# Fitting a nanobody to ribonuclease P protein component 1

A protein surface rich in charged side chains is comfortable in water, so a binder must repay the cost of displacing that water with well-matched shape and chemistry. That is the difficulty posed here by ribonuclease P protein component 1 from the DPANN group of archaea.

Target sequence: MKHKLSDVLKHEFVGREIEIISCTNPSLVGKKGVVVDETKNTFTIDEKGTFKKVLKSHIIFRTKFQGKVLEIDGKELVFRPEDRIKRR

Starting nanobody: QVQLQESGGGLVQAGGSLRLSCAASGRTSSIVDMGWFRQAPGKEREFVAAIDLETGSTYDADSVKGRFAISRDNAKNTVYLQMNSLKPEDTAVYYCAALTILPRGGIIVLKVYWGQGTQVTVSS

The predicted pose of the binder on its target:
Amino acid sequence: MKHKLSDVLKHEFVGREIEIISCTNPSLVGKKGVVVDETKNTFTIDEKGTFKKVLKSHIIFRTKFQGKVLEIDGKELVFRPEDRIKRR
Amino acid sequence: QVQLQESGGGLVQAGGSLRLSCAASGRTSSIVDMGWFRQAPGKEREFVAAIDLETGSTYDADSVKGRFAISRDNAKNTVYLQMNSLKPEDTAVYYCAALTILPRGGIIVLKVYWGQGTQVTVSS
Repeated sequence: MKHKLSDVLKHEFVGREIEIISCTNPSLVGKKGVVVDETKNTFTIDEKGTFKKVLKSHIIFRTKFQGKVLEIDGKELVFRPEDRIKRR
Repeated sequence: QVQLQESGGGLVQAGGSLRLSCAASGRTSSIVDMGWFRQAPGKEREFVAAIDLETGSTYDADSVKGRFAISRDNAKNTVYLQMNSLKPEDTAVYYCAALTILPRGGIIVLKVYWGQGTQVTVSS
């Protein structure tokens, strides 16, 4: 099966490092962390031992997938099947 | 930049069928997936169906499985939603969406473009 860059949207983000490029909370811009939890509408990231919960719709973030850096607006995470993301 | 134009909505009796079309224009070579979403009054927008434009692979929401089918026309960057066995619960504004990939320097930007929507009304 051929892997496409858009396939990043079909997998949960838990375990991936993200960098926040833009956020409605400006104090989070530039922060990097590993996603430790994901719900339909939120990420929880571990930034150097500090857990931060953010709404996906409030951020633009970057992550690596298949050796490339992808920039994703959290509002764009609509193409994901809900049955692969547990509601909490 | 991508522009999407939906067509084919309207009023239909329960049990009937409609076929929606969505034509993409502009930077269409950047489009990797297309799909349909719908929003009924007072409800959140929900996923209906999507198609991978390269492979033709499709994915449908459980609420429409077996009744709706997404397809594509490779020559024209157009996707279709065939809606059969329509129910009053299918009444909604149906939106076309296109997922694009655009390289910018050393990063890859993913962006979704939306159409303006087409009304589907199913009477009992």

Every structure and binding verdict here comes from prediction rather than measurement. Residues are numbered sequentially along each chain, not by an antibody scheme. All substitutions are in the binder, and each variant is built on and compared with the template, the best design so far.

## The CDR loops and their bases

Problem 1. Do tyrosine in place of Ala97 and methionine in place of Ile107 tend to improve or spoil binding?

Solution. They tend to spoil predicted binding. CDR3 gains an aromatic ring and trades a branched side chain for a flexible one. Neither the starting design nor this variant docks convincingly, so contacts cannot say why.

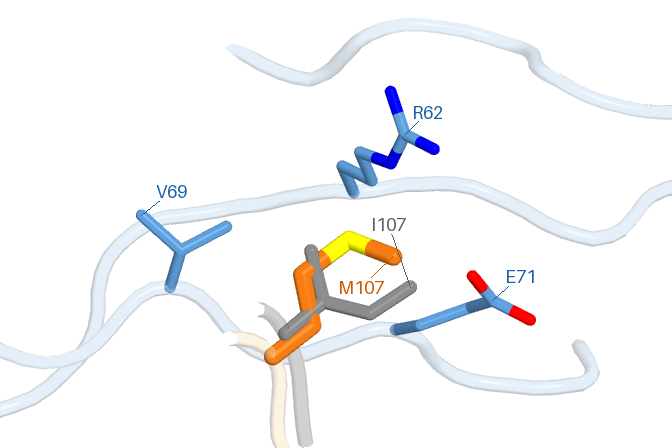
Methionine (orange) in place of Ile107 (gray), with target Arg62, Val69 and Glu71 (blue). These views use one predicted model apiece and draw its polar contacts as dashes; some don't hold up in repeat predictions, and the text doesn't count them.

Problem 2. Is the variant with asparagine in place of Asp52 and phenylalanine in place of Leu99 a gain or a loss?

Solution. Seemingly a loss, as modelled. CDR2 gives up a negative charge and CDR3 gains a ring, but the binder's placement remains too uncertain to interpret.

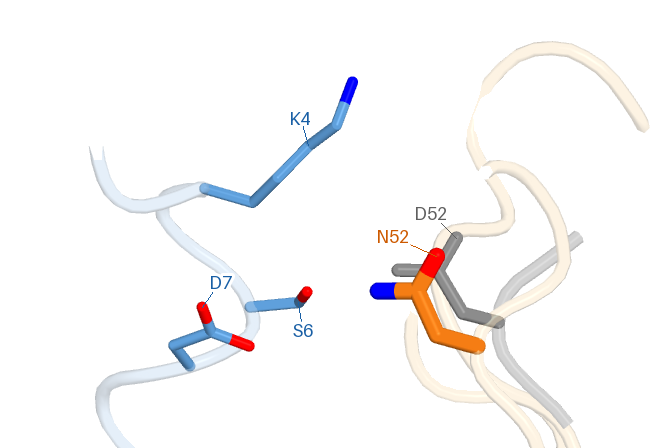
Asparagine in place of Asp52, with target Lys4, Ser6 and Asp7.

Problem 3. What happens to affinity with glutamine in place of Asp33 and isoleucine in place of Gly35?

Solution. Predicted affinity falls. CDR1 loses a charge and gains bulk where it had no side chain. No dependable structure shows which matters.

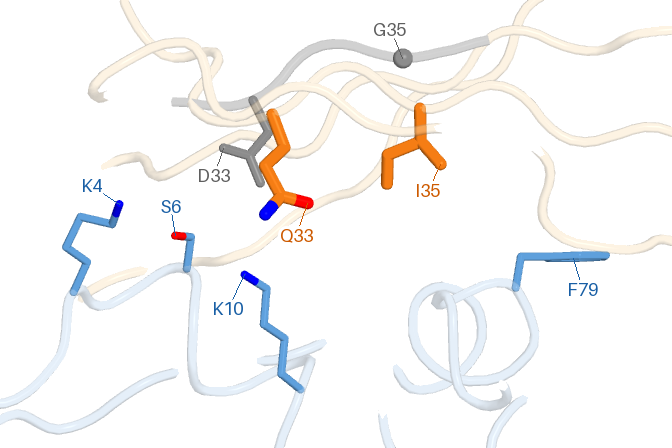
Glutamine in place of Asp33 and isoleucine in place of Gly35, with target Lys4, Ser6, Lys10 and Phe79.

Problem 4. Is binding better with arginine in place of Leu99, or not?

Solution. It is predicted to be worse. A hydrophobic CDR3 side chain becomes long and positive, though without a reliable pose the cause stays open.

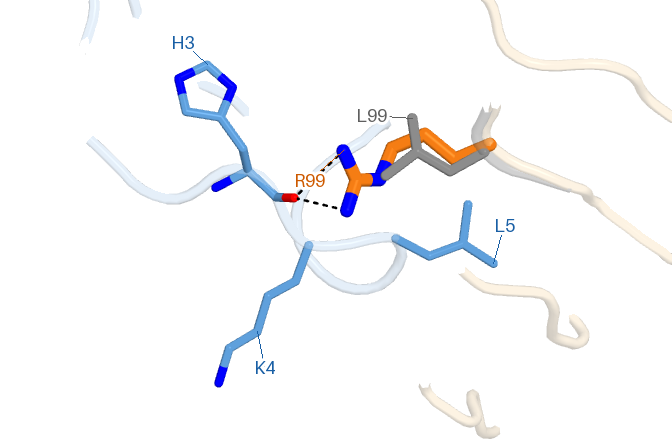
Arginine in place of Leu99, the old binder laid onto the new pose, with target His3, Lys4 and Leu5.

Problem 5. Does tryptophan in place of Ala97 sacrifice binding strength?

Solution. Yes, computed strength is sacrificed. Both variants with a large ring at this base of CDR3 fare worse, which may mean space is limited, although no trustworthy contacts confirm it.

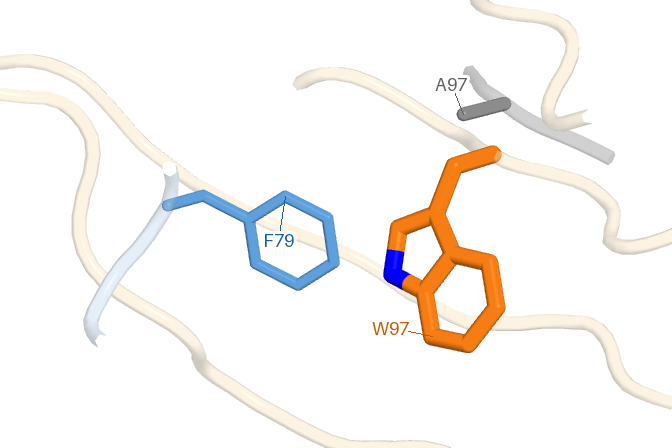
Tryptophan in place of Ala97, with target Phe79.

Problem 6. Does alanine in place of Leu110 tend to improve or spoil binding?

Solution. It tends to spoil modelled binding. Trimming this CDR3 side chain removes hydrophobic surface that might be useful, but the docking is too doubtful to identify a lost partner.

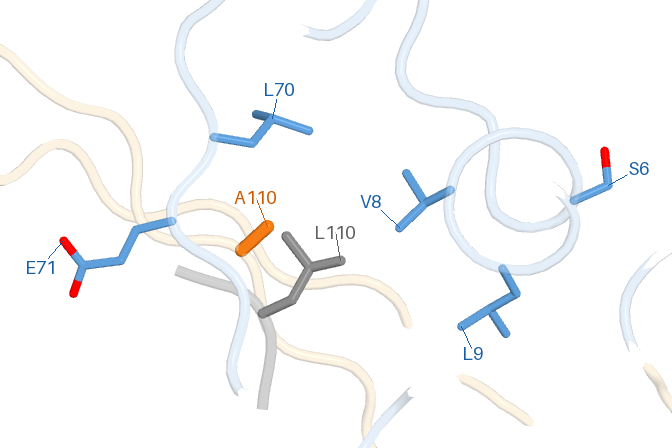
Alanine in place of Leu110, with target Val8, Leu9 and Leu70.

Problem 7. Are isoleucine in place of Tyr59 and leucine in place of Val112 a gain or a loss?

Solution. A predicted loss. CDR2 loses an aromatic ring and a CDR3 side chain lengthens, again with no settled pose to explain the result. The starting design remains the template.

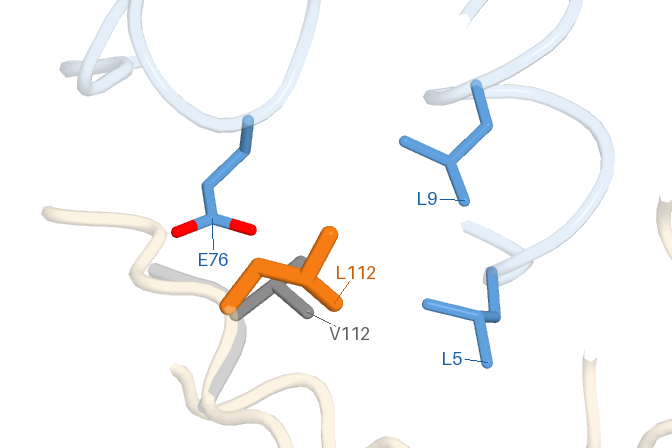
Leucine in place of Val112, the old binder laid onto the new pose, with target Leu5, Leu9 and Glu76.

## CDR2 and CDR3

Problem 8. What happens to affinity with glutamate in place of Asp52 and arginine in place of Val109?

Solution. Predicted affinity rises, and both substitutions enter the template. A credible pose now appears. Glu52 in CDR2 packs against target Lys10 and forms a salt bridge with it, while Arg109 in CDR3 does the same with target Glu71.

Each also lies near a like charge, target Asp7 and Arg62 respectively. The long side chains plausibly reach opposite charges well enough to outweigh that repulsion, but neither can take the credit alone.

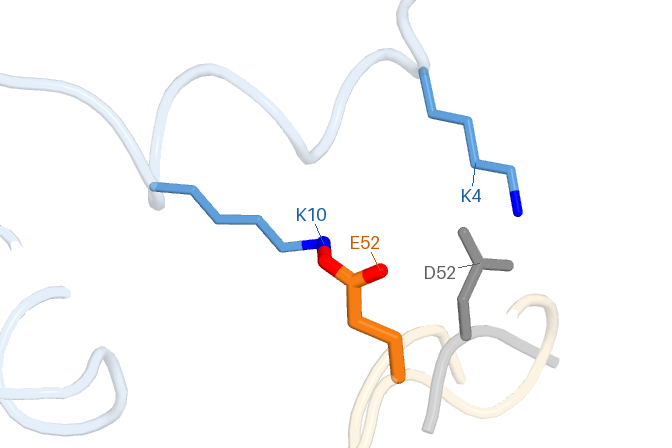
Glutamate in place of Asp52, with target Lys4 and Lys10.

Problem 9. Is binding better with glutamine in place of Glu54 and phenylalanine in place of Leu99, or not?

Solution. It is computed to be worse. In the template, Glu54 in CDR2 only grazes target Lys4, while Leu99 rests against target Leu9 and Phe79. The variant no longer docks reliably. A rigid ring may fit poorly at position 99, though phenylalanine is never tested there alone.

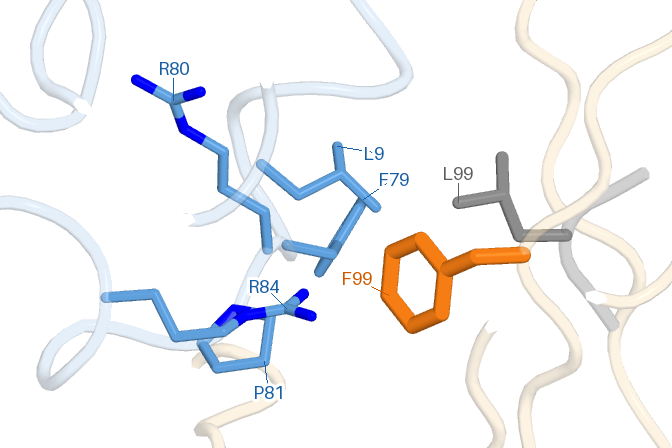
Phenylalanine in place of Leu99, with target Leu9, Phe79 and Pro81.

Problem 10. Do tryptophan in place of Glu54 and glutamine in place of Leu99 sacrifice binding strength?

Solution. No, predicted strength improves, and both are carried forward. Trp54 packs against target His3, replacing the glancing contact with Lys4. Gln99, despite its polar tip, keeps leucine's contacts with target Leu9 and Phe79, and binder Val32 now reaches target Lys2. The broad tryptophan ring may supply useful packing, but its share cannot be separated from glutamine's.

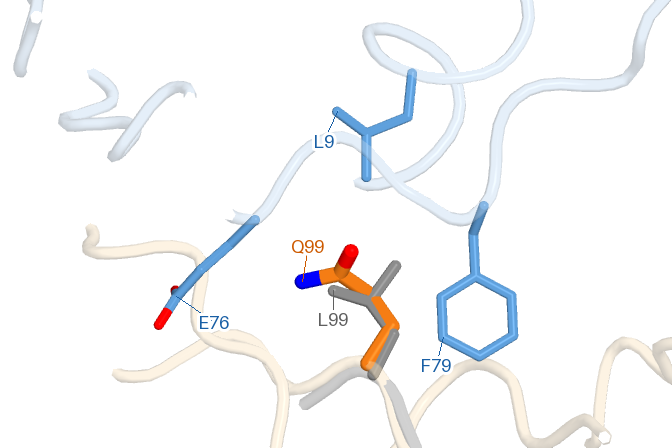
Glutamine in place of Leu99, with target Leu9, Glu76 and Phe79.

## Around the target's N-terminal helix

Problem 11. Does leucine in place of Val32 tend to improve or spoil binding?

Solution. It improves predicted binding greatly and joins the template. At this CDR1 position, valine touches target Lys2 and Ser6, whereas leucine touches Lys2 and Leu5. The extra carbon apparently brings a hydrophobic partner on the helix within reach.

The wider interface shifts too. Binder Phe47, Glu52 and Asp62 gain packing against target Pro81, Ser6 and Asp83, respectively. Target Lys10 loses its salt bridge to Asp33 and its packing with Glu52, and binder Leu110 leaves target Ile72.

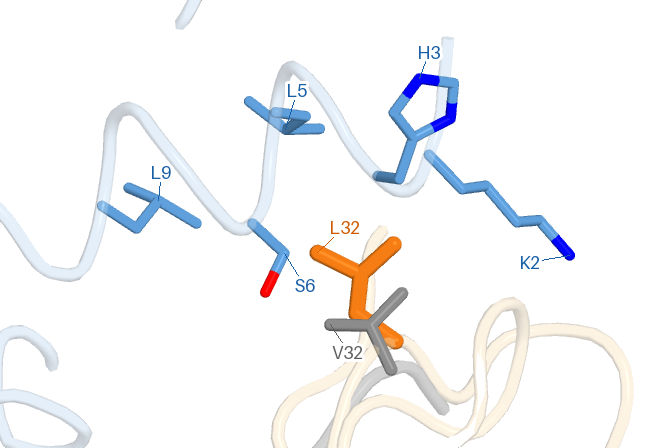
Leucine in place of Val32, with target Lys2, Leu5 and Ser6.

Problem 12. Is the variant with arginine in place of both Glu52 and Leu110 a gain or a loss?

Solution. Seemingly a large loss in modelled binding, and the pose becomes uncertain. Arginine reverses the charge that pairs Glu52 with target Lys10, and adds a charge where Leu110 lies against target Leu9 and Glu76. Either mismatch could be responsible.

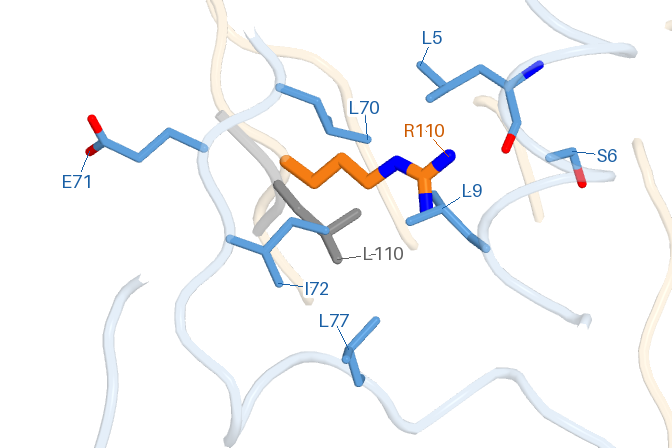
Arginine in place of Leu110, laid onto the template's pose, with target Leu5, Leu9 and Ile72.

Problem 13. What happens to affinity with glutamate in place of Gln99 and aspartate in place of Gly106?

Solution. Predicted affinity holds roughly steady, so the template stays. In CDR3, Glu99 meets target Phe79 as the similarly shaped glutamine does, and Asp106 keeps glycine's backbone hydrogen bond to target Val69.

Binder Asp33 regains its salt bridge to target Lys10, and hydrogen bonds form to target Ser6 and Lys68. However, binder Tyr59 and Asp62 lose their packing against target Pro81 and Asp83. These changes may cancel.

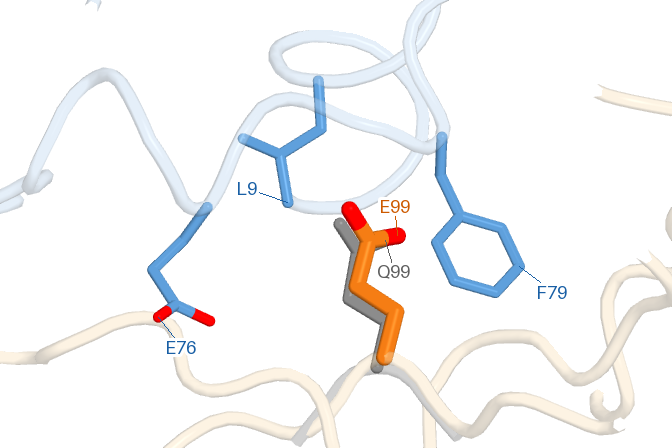
Glutamate in place of Gln99, with target Leu9, Glu76 and Phe79.

Problem 14. Is binding better with serine in place of Trp54 and glycine in place of Gln99, or not?

Solution. It is predicted to be far worse, with no dependable docking. The substitutions strip away the side chains that cover target His3 and Phe79. Lost packing is a likely cause, and glycine may also loosen CDR3.

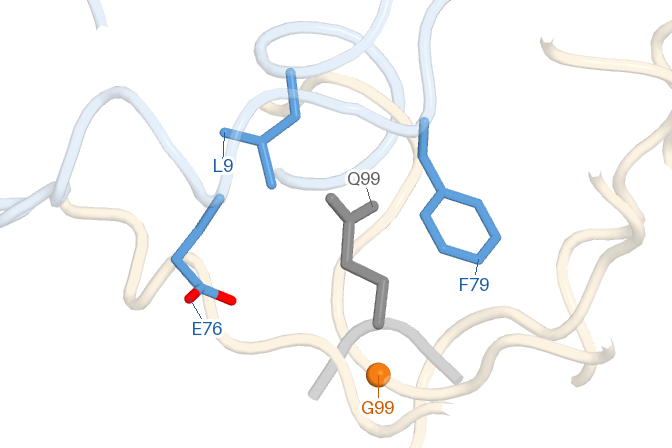
Glycine in place of Gln99, laid onto the template's pose, with target Leu9, Glu76 and Phe79.

Problem 15. Does histidine in place of Leu32 sacrifice binding strength?

Solution. Yes, expected strength drops. Histidine keeps the contact with target Lys2 but misses Leu5, and binder Ser29 loses its backbone hydrogen bond with target Lys2. Binder Asp33 recovers its salt bridge to target Lys10, which seems too little to make up for a polar ring replacing leucine.

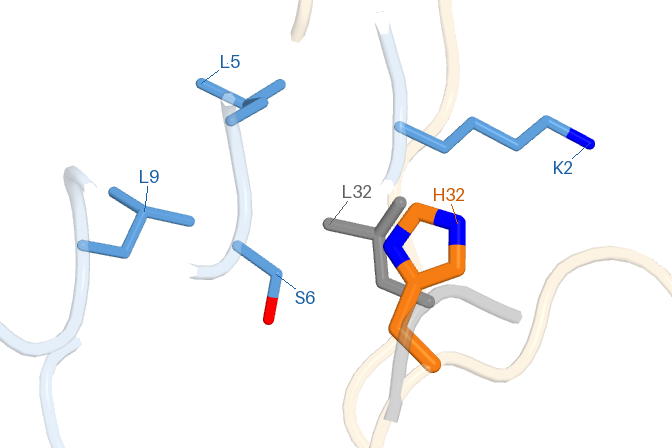
Histidine in place of Leu32, with target Lys2, Leu5 and Ser6.

Problem 16. Does glutamate in place of Leu32 tend to improve or spoil binding?

Solution. It spoils predicted binding severely. Glu32 forms a salt bridge with target Lys4 and touches Ser6, but abandons Lys2 and Leu5. The hydrogen bonds of binder Ser29 and Asp33 to target Lys2 and Ser6 also disappear. A new charge pair apparently cannot replace leucine's hydrophobic fit.

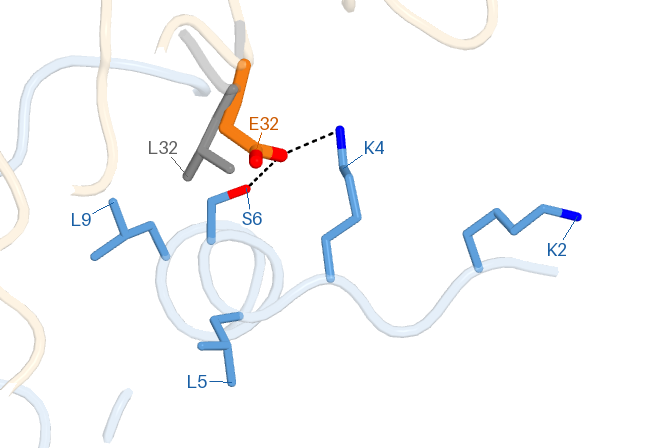
Glutamate in place of Leu32, with target Lys2, Lys4, Leu5 and Ser6.

## CDR3 along the target's strand

Problem 17. Are valine in place of Ile108 and asparagine in place of Arg109 a gain or a loss?

Solution. A large predicted loss, leaving no convincing pose. In the template, Ile108 makes backbone hydrogen bonds with target Val69 and Glu71 while packing against Lys68 and Leu70, and Arg109 forms a salt bridge with target Glu71. Valine offers less packing surface and neutral asparagine cannot keep the bridge, so both may contribute.

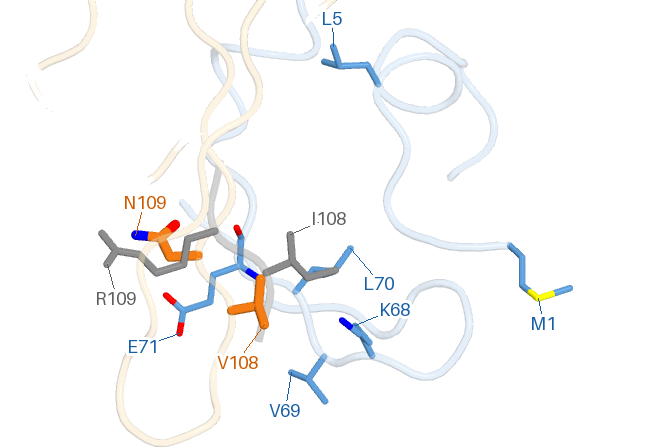
Valine in place of Ile108 and asparagine in place of Arg109, with target Lys68, Val69, Leu70 and Glu71.

Problem 18. What happens to affinity with asparagine in place of Gly106 and isoleucine in place of Leu110?

Solution. Computed affinity rises, and this variant becomes the template. Asn106 preserves the backbone bond to target Val69, and Ile110 keeps target Leu9 while letting go of Glu76. Binder Gln99 and Ile101 gain packing against target Leu9 and Lys2, respectively. Both new residues restrict the backbone more than the old ones, so together they may seat CDR3 better.

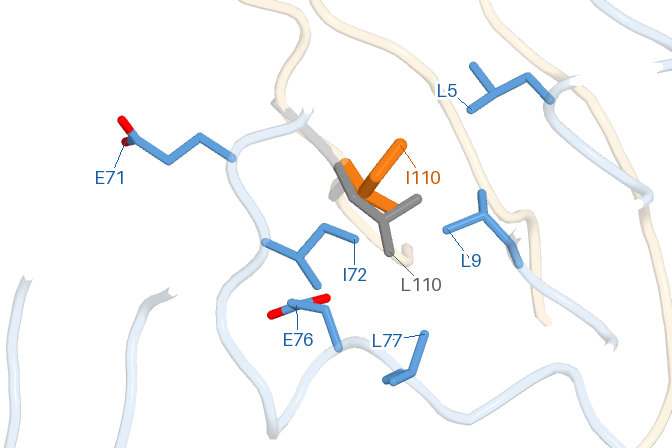
Isoleucine in place of Leu110, with target Leu5, Leu9 and Glu76.

Problem 19. Is binding better with serine in place of Gly35 and valine in place of Ile108, or not?

Solution. It is modelled as far worse, and the docking turns unreliable. Gly35 in CDR1 only brushes target Phe79, but a side chain there could crowd the ring. Valine may weaken Ile108's packing against target Lys68 and Leu70. Both Val108 variants fare much worse, though each carries a second substitution.

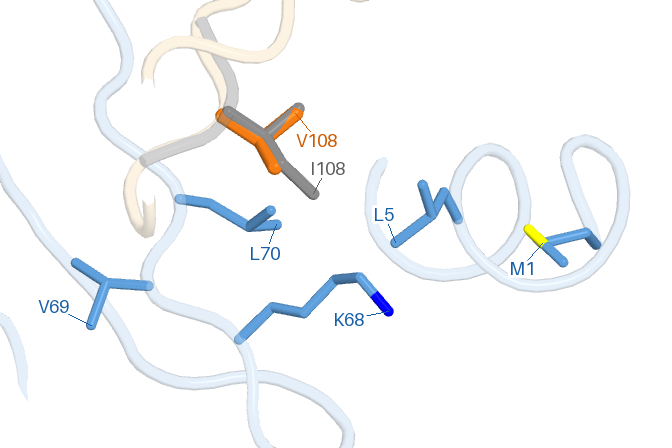
Valine in place of Ile108, with target Lys68, Val69 and Leu70.

## The whole interface

The best design is the variant from Problem 18, predicted to bind far better than the start and with a confidently modelled interface. It carries Leu32, Glu52, Trp54, Gln99, Asn106, Arg109 and Ile110.

Its sequence: QVQLQESGGGLVQAGGSLRLSCAASGRTSSILDMGWFRQAPGKEREFVAAIELWTGSTYDADSVKGRFAISRDNAKNTVYLQMNSLKPEDTAVYYCAAQTILPRGNIIRIKVYWGQGTQVTVSS

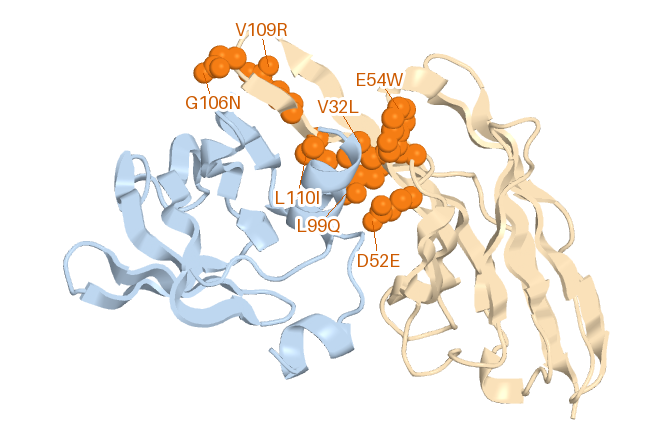
The final complex, with the target pale blue, the binder pale orange and side chains that differ from the start as orange spheres.

Against the target's helix, the predictions favor leucine at binder position 32, reaching target Leu5. This is the clearest preference, because single substitutions isolate it. Paired substitutions support glutamate at 52 facing target Lys10, a large ring at 54 and isoleucine at 110 against target Leu9, although Trp54 is not among the final model's main contacts.

Along the strand, they favor backbone pairing through binder positions 106 and 108, with isoleucine at 108 and arginine at 109 facing target Glu71. Around target Phe79, they favor a medium-sized side chain such as glutamine at 99 and small residues at 35 and 97. Framework aromatics Phe37, Phe47 and Trp114, never varied here, cover the target loop from Val78 to Pro81.

The predictions disfavor histidine or glutamate at 32, a large ring at 97, arginine at 99 and alanine at 110. Less directly, they warn against reversing the charge at 52 or shortening the side chains at 54, 99, 108 and 109. Even on this highly charged target, they suggest that an added salt bridge is a poor trade for well-fitted hydrophobic packing.